# Substitutions in a minibinder against a head-to-tail adaptor

The starting design was a 76-residue minibinder that sat against its target, a head-to-tail adaptor, using both helices and strands.

Target sequence: MNNPELRAVLTEAQQAVIRERVSMALHAAESNCLEQGQVPGYSAMAEAAVTATCEALASLPGVAVIQLPEPDDDHGDGIAFWTAQEVGVADGMVVARFDPGNEAIYYEPSEAWETVAVLAAAAVVAEGEDK

Starting design: SLREELRRAIREGSPEEVAFTIAMAFLANNLRAYRVPLGEEEEEEESSLIVVTFSQKGVEDFLDLVEEVAEEVEAE

Co-folded model of the target and the binder:
Amino acid sequence: MNNPELRAVLTEAQQAVIRERVSMALHAAESNCLEQGQVPGYSAMAEAAVTATCEALASLPGVAVIQLPEPDDDHGDGIAFWTAQEVGVADGMVVARFDPGNEAIYYEPSEAWETVAVLAAAAVVAEGEDK
Amino acid sequence: SLREELRRAIREGSPEEVAFTIAMAFLANNLRAYRVPLGEEEEEEESSLIVVTFSQKGVEDFLDLVEEVAEEVEAE
Repeated sequence: MNNPELRAVLTEAQQAVIRERVSMALHAAESNCLEQGQVPGYSAMAEAAVTATCEALASLPGVAVIQLPEPDDDHGDGIAFWTAQEVGVADGMVVARFDPGNEAIYYEPSEAWETVAVLAAAAVVAEGEDK
Repeated sequence: SLREELRRAIREGSPEEVAFTIAMAFLANNLRAYRVPLGEEEEEEESSLIVVTFSQKGVEDFLDLVEEVAEEVEAE
């Protein structure tokens, strides 16, 4: 397991931010339901909690949050593709082609996750330089 | 288990306790995290980036599970 559980890496202060955001979102959901003469059910509470958790994480210094895109198509061979970067999945491996040559790079799933993390970190730095 | 954790929270919690437990269960079971050291200060926690990923399908599946569990608890 190369991916530590997020709960294990967050400080108590960071978890308190999530708790506050969740509390605020719950109260907003309650107010919206009361305007319609209703009480929020567990589905509405869950949606509020999940949304607030993602927003809270995105607000934390030192945390980058990435929504995984759905594949664009499979180009007719049954293999998922994200066509903007010519990335796909074959035989439990991530396959990417960066250059117009014939060579593809193959990653074990854990290596692919590390690559995403490094690229995300570089993007954060680059955005800060552009200000 | 995640289902049992959700059942317990729904049976026993105030609305705020339930919402926070749902958030923590979501965080623990639907998000992936990677710690990326930032340069030569990596031996200190402050010098790392945490990258968190999620998918919309994963969110939808989690929300469906919560609804299913809540219906089961309410039917008791």

Binder helix 2 lay across the target's helices, with helix 3 alongside near target Tyr42, Ala46 and Val50. Binder strand 2 paired with the backbone of target Gly62 to Leu68. Structures and outcomes alike were computed, with nothing measured in a laboratory.

Each variant was made from, and compared with, the incumbent, the best design at that point. Residues are the binder's unless marked as the target's.

## Val66Tyr

Adding Val66Tyr was predicted to weaken binding. In helix 3, the tyrosine kept valine's contact with target Ala46 and reached target Tyr42, but Ile10 and Val18 lost touch with that ring. The larger side chain may have crowded them out.

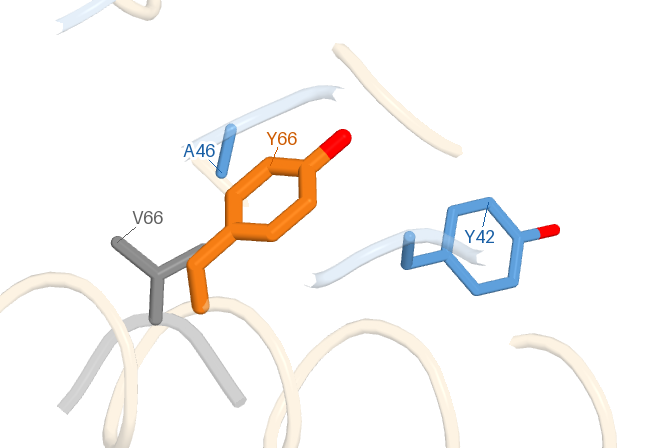
Val66Tyr near target Tyr42 and Ala46, with the old side chain gray, the new one orange and target residues blue. The close-ups each come from a single predicted structure, whose polar contacts are dashed; some don't hold up in repeat predictions, and the text doesn't count them.

## Phe26Ile

Through Phe26Ile, the binder's modelled affinity fell. The helix 2 phenylalanine had spanned target Val50, Thr53 and Cys54, whereas isoleucine met target Ala49 and Val50. It was probably too short to cover the same surface.

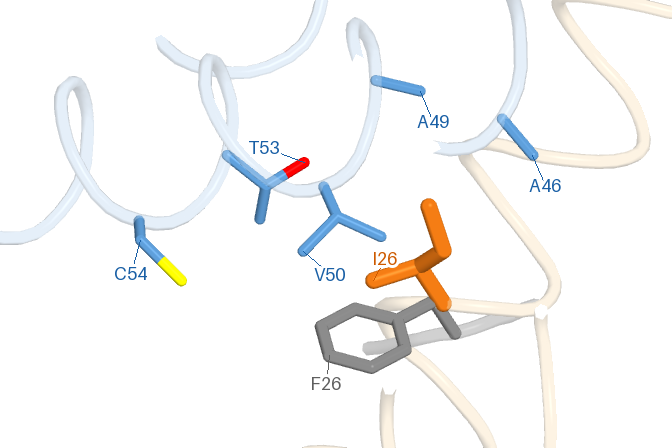
Phe26Ile near target Ala49, Val50, Thr53 and Cys54.

## Phe20Glu

The next variant, Phe20Glu, improved predicted binding. In helix 2, glutamate still rested against target Arg19 and added a salt bridge to it, a charge pairing that plausibly explained the gain. This variant became the incumbent.

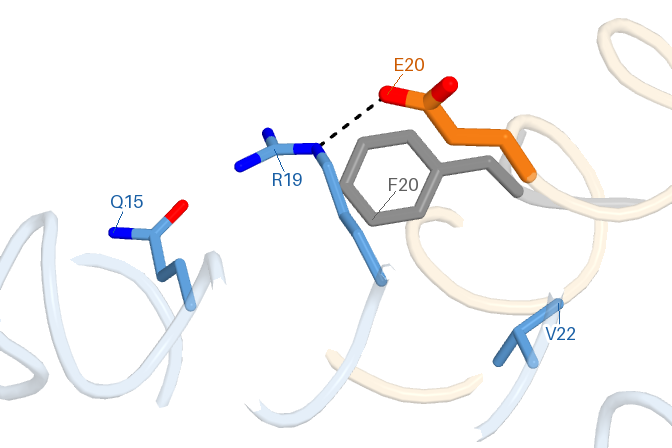
Phe20Glu near target Gln15, Arg19 and Val22.

## Ile50Leu + Val51Ile

Computed affinity following Ile50Leu + Val51Ile increased, and both were carried forward. In strand 2, Leu50 preserved the packing against target Val9 and Val63 and the backbone hydrogen bonds. Ile51 touched target Val116 as well as target Ile66 and Ala117. Fuller hydrophobic packing may have helped, though the credit could not be divided.

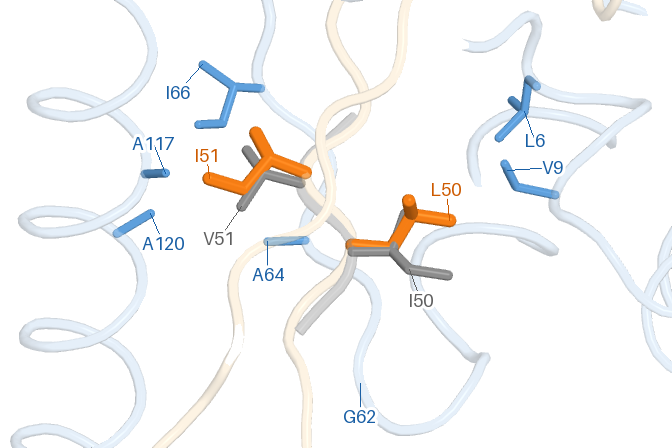
Ile50Leu + Val51Ile near target Val9, Ala64, Ile66 and Ala117.

## Ile10His + Glu74Asp

Against the incumbent, Ile10His + Glu74Asp was predicted to give a poorer binder. Position 10, in helix 1, still met target Tyr42, and position 74, in helix 3, had no lasting target contact in either form. Val18 lost target Met45, but other contacts appeared, leaving no clear explanation.

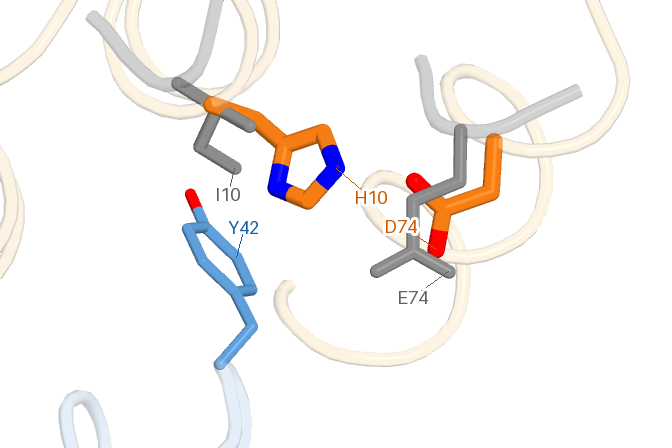
Ile10His + Glu74Asp, shown with target Tyr42.

## Ala19Lys + Phe54Gln

Adding Ala19Lys + Phe54Gln was expected to make binding far weaker. Lys19, in helix 2, formed a salt bridge with target Glu30, while nearby Glu16 lost its contacts. Phe54 had lain against target Cys54, Val65, Ile66 and Gln67 and paired with the backbone of target Ile66 and Leu68. Glutamine made only a backbone hydrogen bond to target Gln67. A loosened end of strand 2 was a plausible cause, although lysine may have contributed.

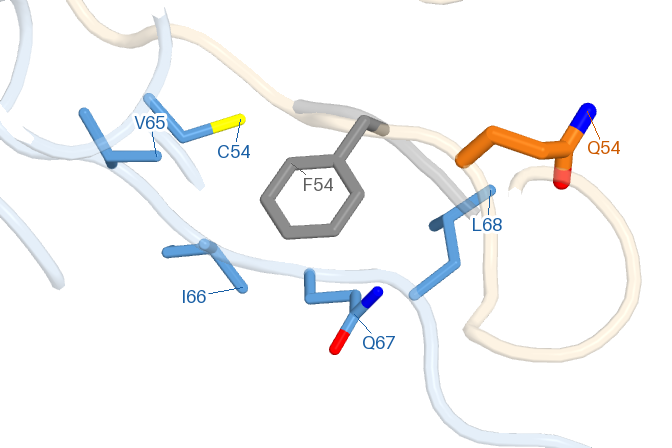
Phe54Gln near target Cys54, Val65, Ile66, Gln67 and Leu68.

## Ile22Leu + Leu27Ala

With helix 2 modified through Ile22Leu + Leu27Ala, predicted affinity fell. Leu27 had nestled among target Leu6, Arg7, Leu10, Thr53 and Leu57, while alanine merely grazed target Leu6, probably leaving a hollow. Leu22 also shifted from target Ala49 to target Met45.

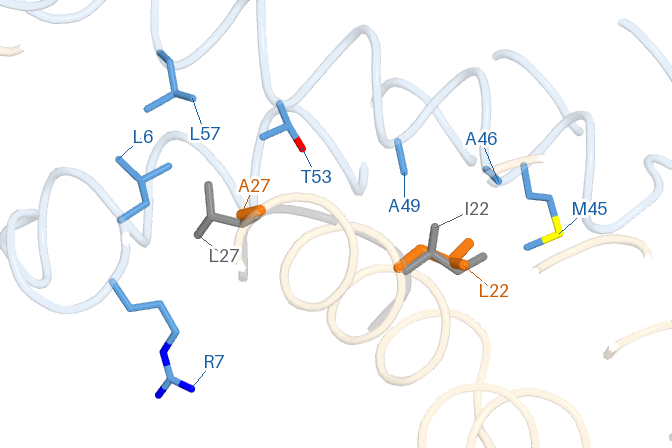
Ile22Leu + Leu27Ala near target Leu6, Met45, Ala46 and Leu57.

## Ile10Met + Val59Met

Next came Ile10Met + Val59Met, which left modelled binding about the same. Met10 added a backbone hydrogen bond to target Tyr42, and Met59 firmed up a marginal helix 3 contact with target Val50. These additions brought no evident benefit, and the incumbent stayed.

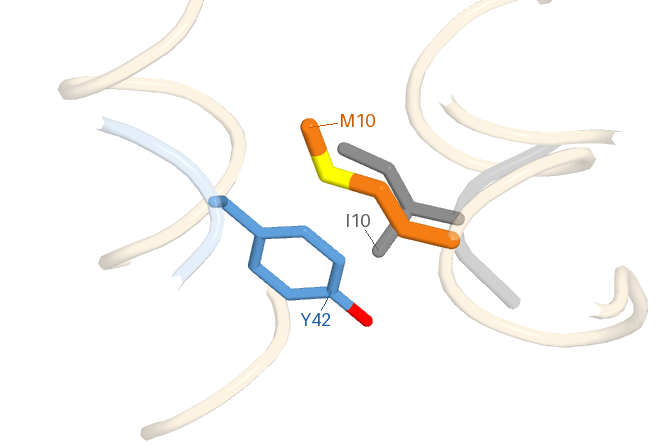
Ile10Met beside target Tyr42.

## Arg32Val + Thr53Val

Predicted affinity following Arg32Val + Thr53Val was maintained. Val32, in strand 1, picked up target Asn3, while Val53, in strand 2, met target Leu68 and Trp113 as the similarly shaped threonine had. Neither was kept.

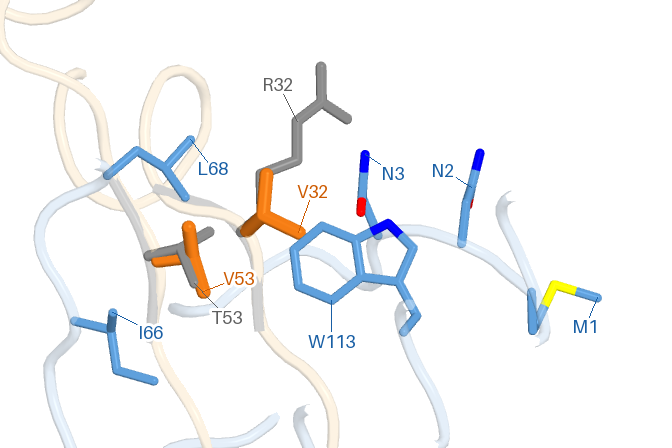
Arg32Val + Thr53Val near target Asn3, Leu68 and Trp113.

## Pro15Ser + Ala23Tyr

Against the incumbent, Pro15Ser + Ala23Tyr gave a poorer predicted binder. Position 15 remained peripheral. Ala23 had faced target Val22, and tyrosine extended to target Ile18 and Arg19, but Glu16 lost its contacts and Glu20 its packing against target Arg19. The bulky ring may have displaced helix 2.

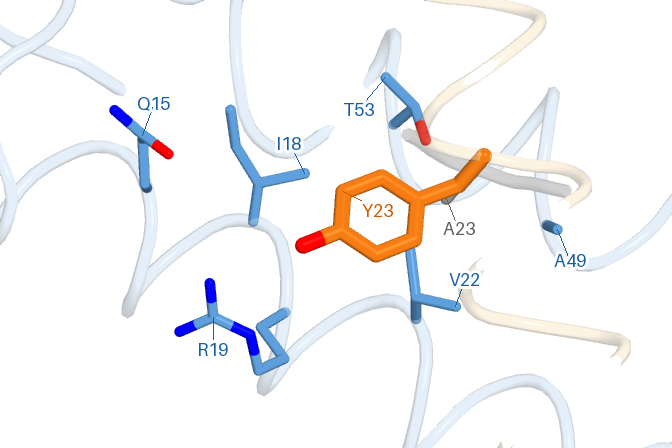
Ala23Tyr near target Ile18, Arg19 and Val22.

## Glu20Trp + Val52Ile

Adding Glu20Trp + Val52Ile was predicted to tighten binding, and the variant became the incumbent. Tryptophan gave up the salt bridge but lay against target Ile18 as well as target Arg19. Ile52 kept its strand pairing and its contact with target Leu6, and also reached target Leu57 and Val63. Added hydrophobic burial, at either site or both, apparently outweighed the lost charge pair.

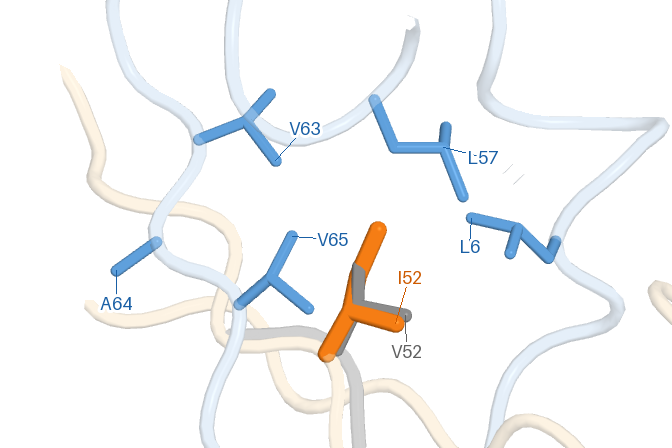
Val52Ile near target Leu6, Leu57 and Val63.

## Ala19Pro

Through Ala19Pro, computed affinity dropped. Proline still touched target Leu26, but Glu16 lost that residue and its hydrogen bonds to target Ser23 and His27. Lacking a backbone amide hydrogen, proline probably distorted the start of helix 2.

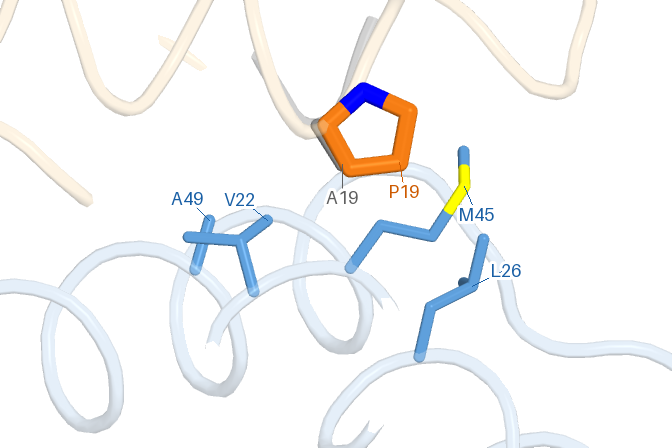
Ala19Pro near target Val22, Leu26 and Met45.

## Ala23His

The next substitution, Ala23His, greatly worsened predicted binding. Histidine kept target Val22 and gained a hydrogen bond to target Thr53, yet Glu16 again came away from the target. As with tyrosine, this suggested too little room for a ring beneath helix 2.

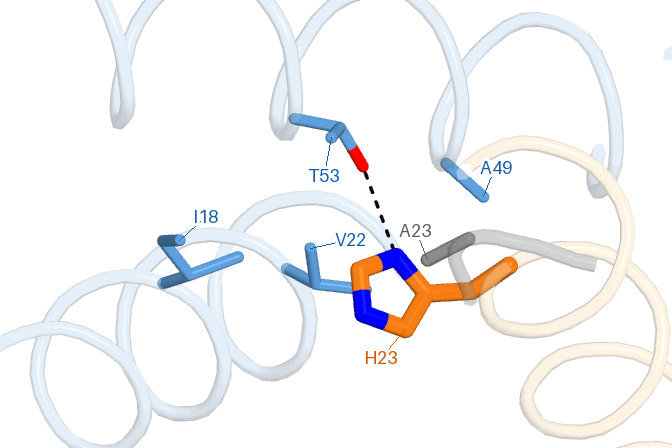
Ala23His near target Ile18, Val22, Ala49 and Thr53.

## Tyr34Phe + Ile51Val

Modelled affinity following Tyr34Phe + Ile51Val held about steady, and the incumbent stayed. Both strand positions kept their partners, with Phe34 adding target Ala117 and Val51 adding target Ala120. Isoleucine at 51 therefore seemed dispensable, at least alongside Phe34.

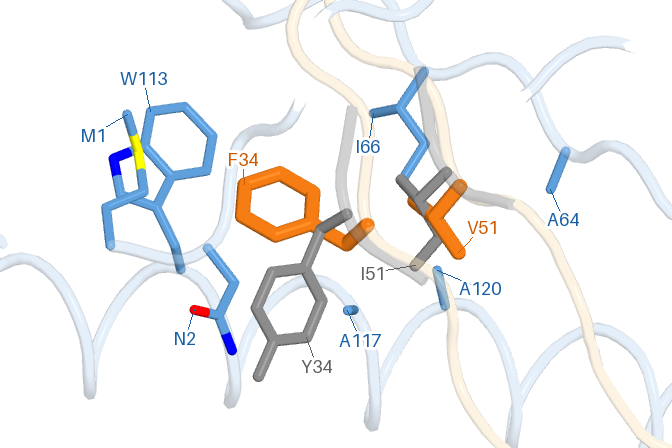
Tyr34Phe + Ile51Val near target Asn2, Ile66, Trp113, Ala117 and Ala120.

## Phe54Leu + Ala70Val

Against the incumbent, Phe54Leu + Ala70Val was expected to bind more poorly. Leu54 retained the backbone pairing but lost side-chain packing against target Val65 and Ile66. Val70, in helix 3, still met target Tyr42. As in the glutamine variant, the missing ring was a likely but unisolated cause.

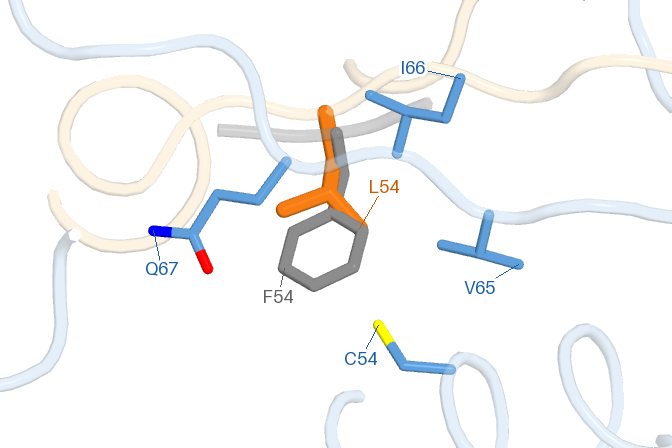
Phe54Leu near target Cys54, Val65, Ile66 and Gln67.

## Trp20Phe + Ala70Arg

Adding Trp20Phe + Ala70Arg made predicted binding far weaker. The smaller ring lost target Ile18, while Arg70 stayed against target Tyr42. Ala19 and Ala23 also parted from target Leu26 and Val22, respectively. Helix 2 may have been less well seated, but the contacts did not show which substitution drove so large a loss.

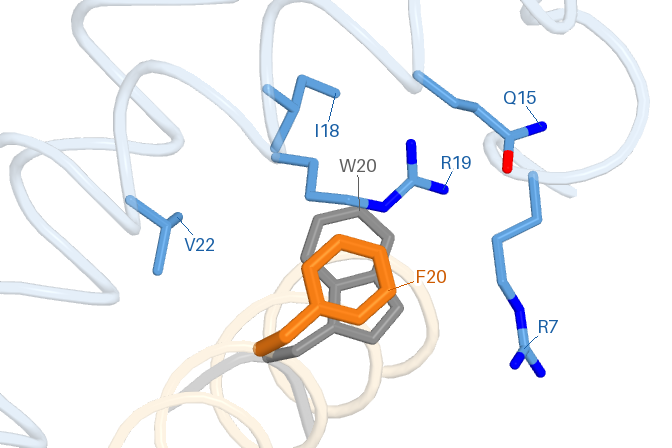
Trp20Phe near target Ile18, Arg19 and Val22.

## Phe20Trp + Ile50Leu + Val51Ile + Val52Ile

The best design overall carried these substitutions and was predicted to bind far better than the start, with a confidently modelled interface.

Final design: SLREELRRAIREGSPEEVAWTIAMAFLANNLRAYRVPLGEEEEEEESSLLIITFSQKGVEDFLDLVEEVAEEVEAE

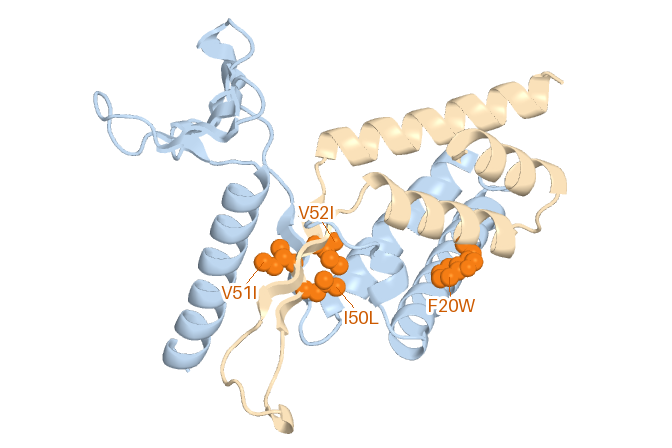
The final complex, with the target pale blue, the binder pale orange and side chains that differ from the start as orange spheres.

## What the target wanted

The predictions favored a strand paired with target Gly62 to Leu68, carrying branched hydrophobic side chains at positions 50 to 52 and phenylalanine at 54. On helix 2, they favored large hydrophobic residues at 26 and 27, and alanine at 19 and 23, where the helix lay close to target Leu26 and Val22. Position 20 benefited from glutamate opposite target Arg19, although tryptophan did better still when combined with Ile52.

The predictions argued against rings at 23, proline at 19, tyrosine at 66 and variants that shrank 26, 27 or 54. Many poorer variants also detached Glu16 from target Ser23. A new polar contact did not rescue a variant in which the helix or strand lost its existing fit.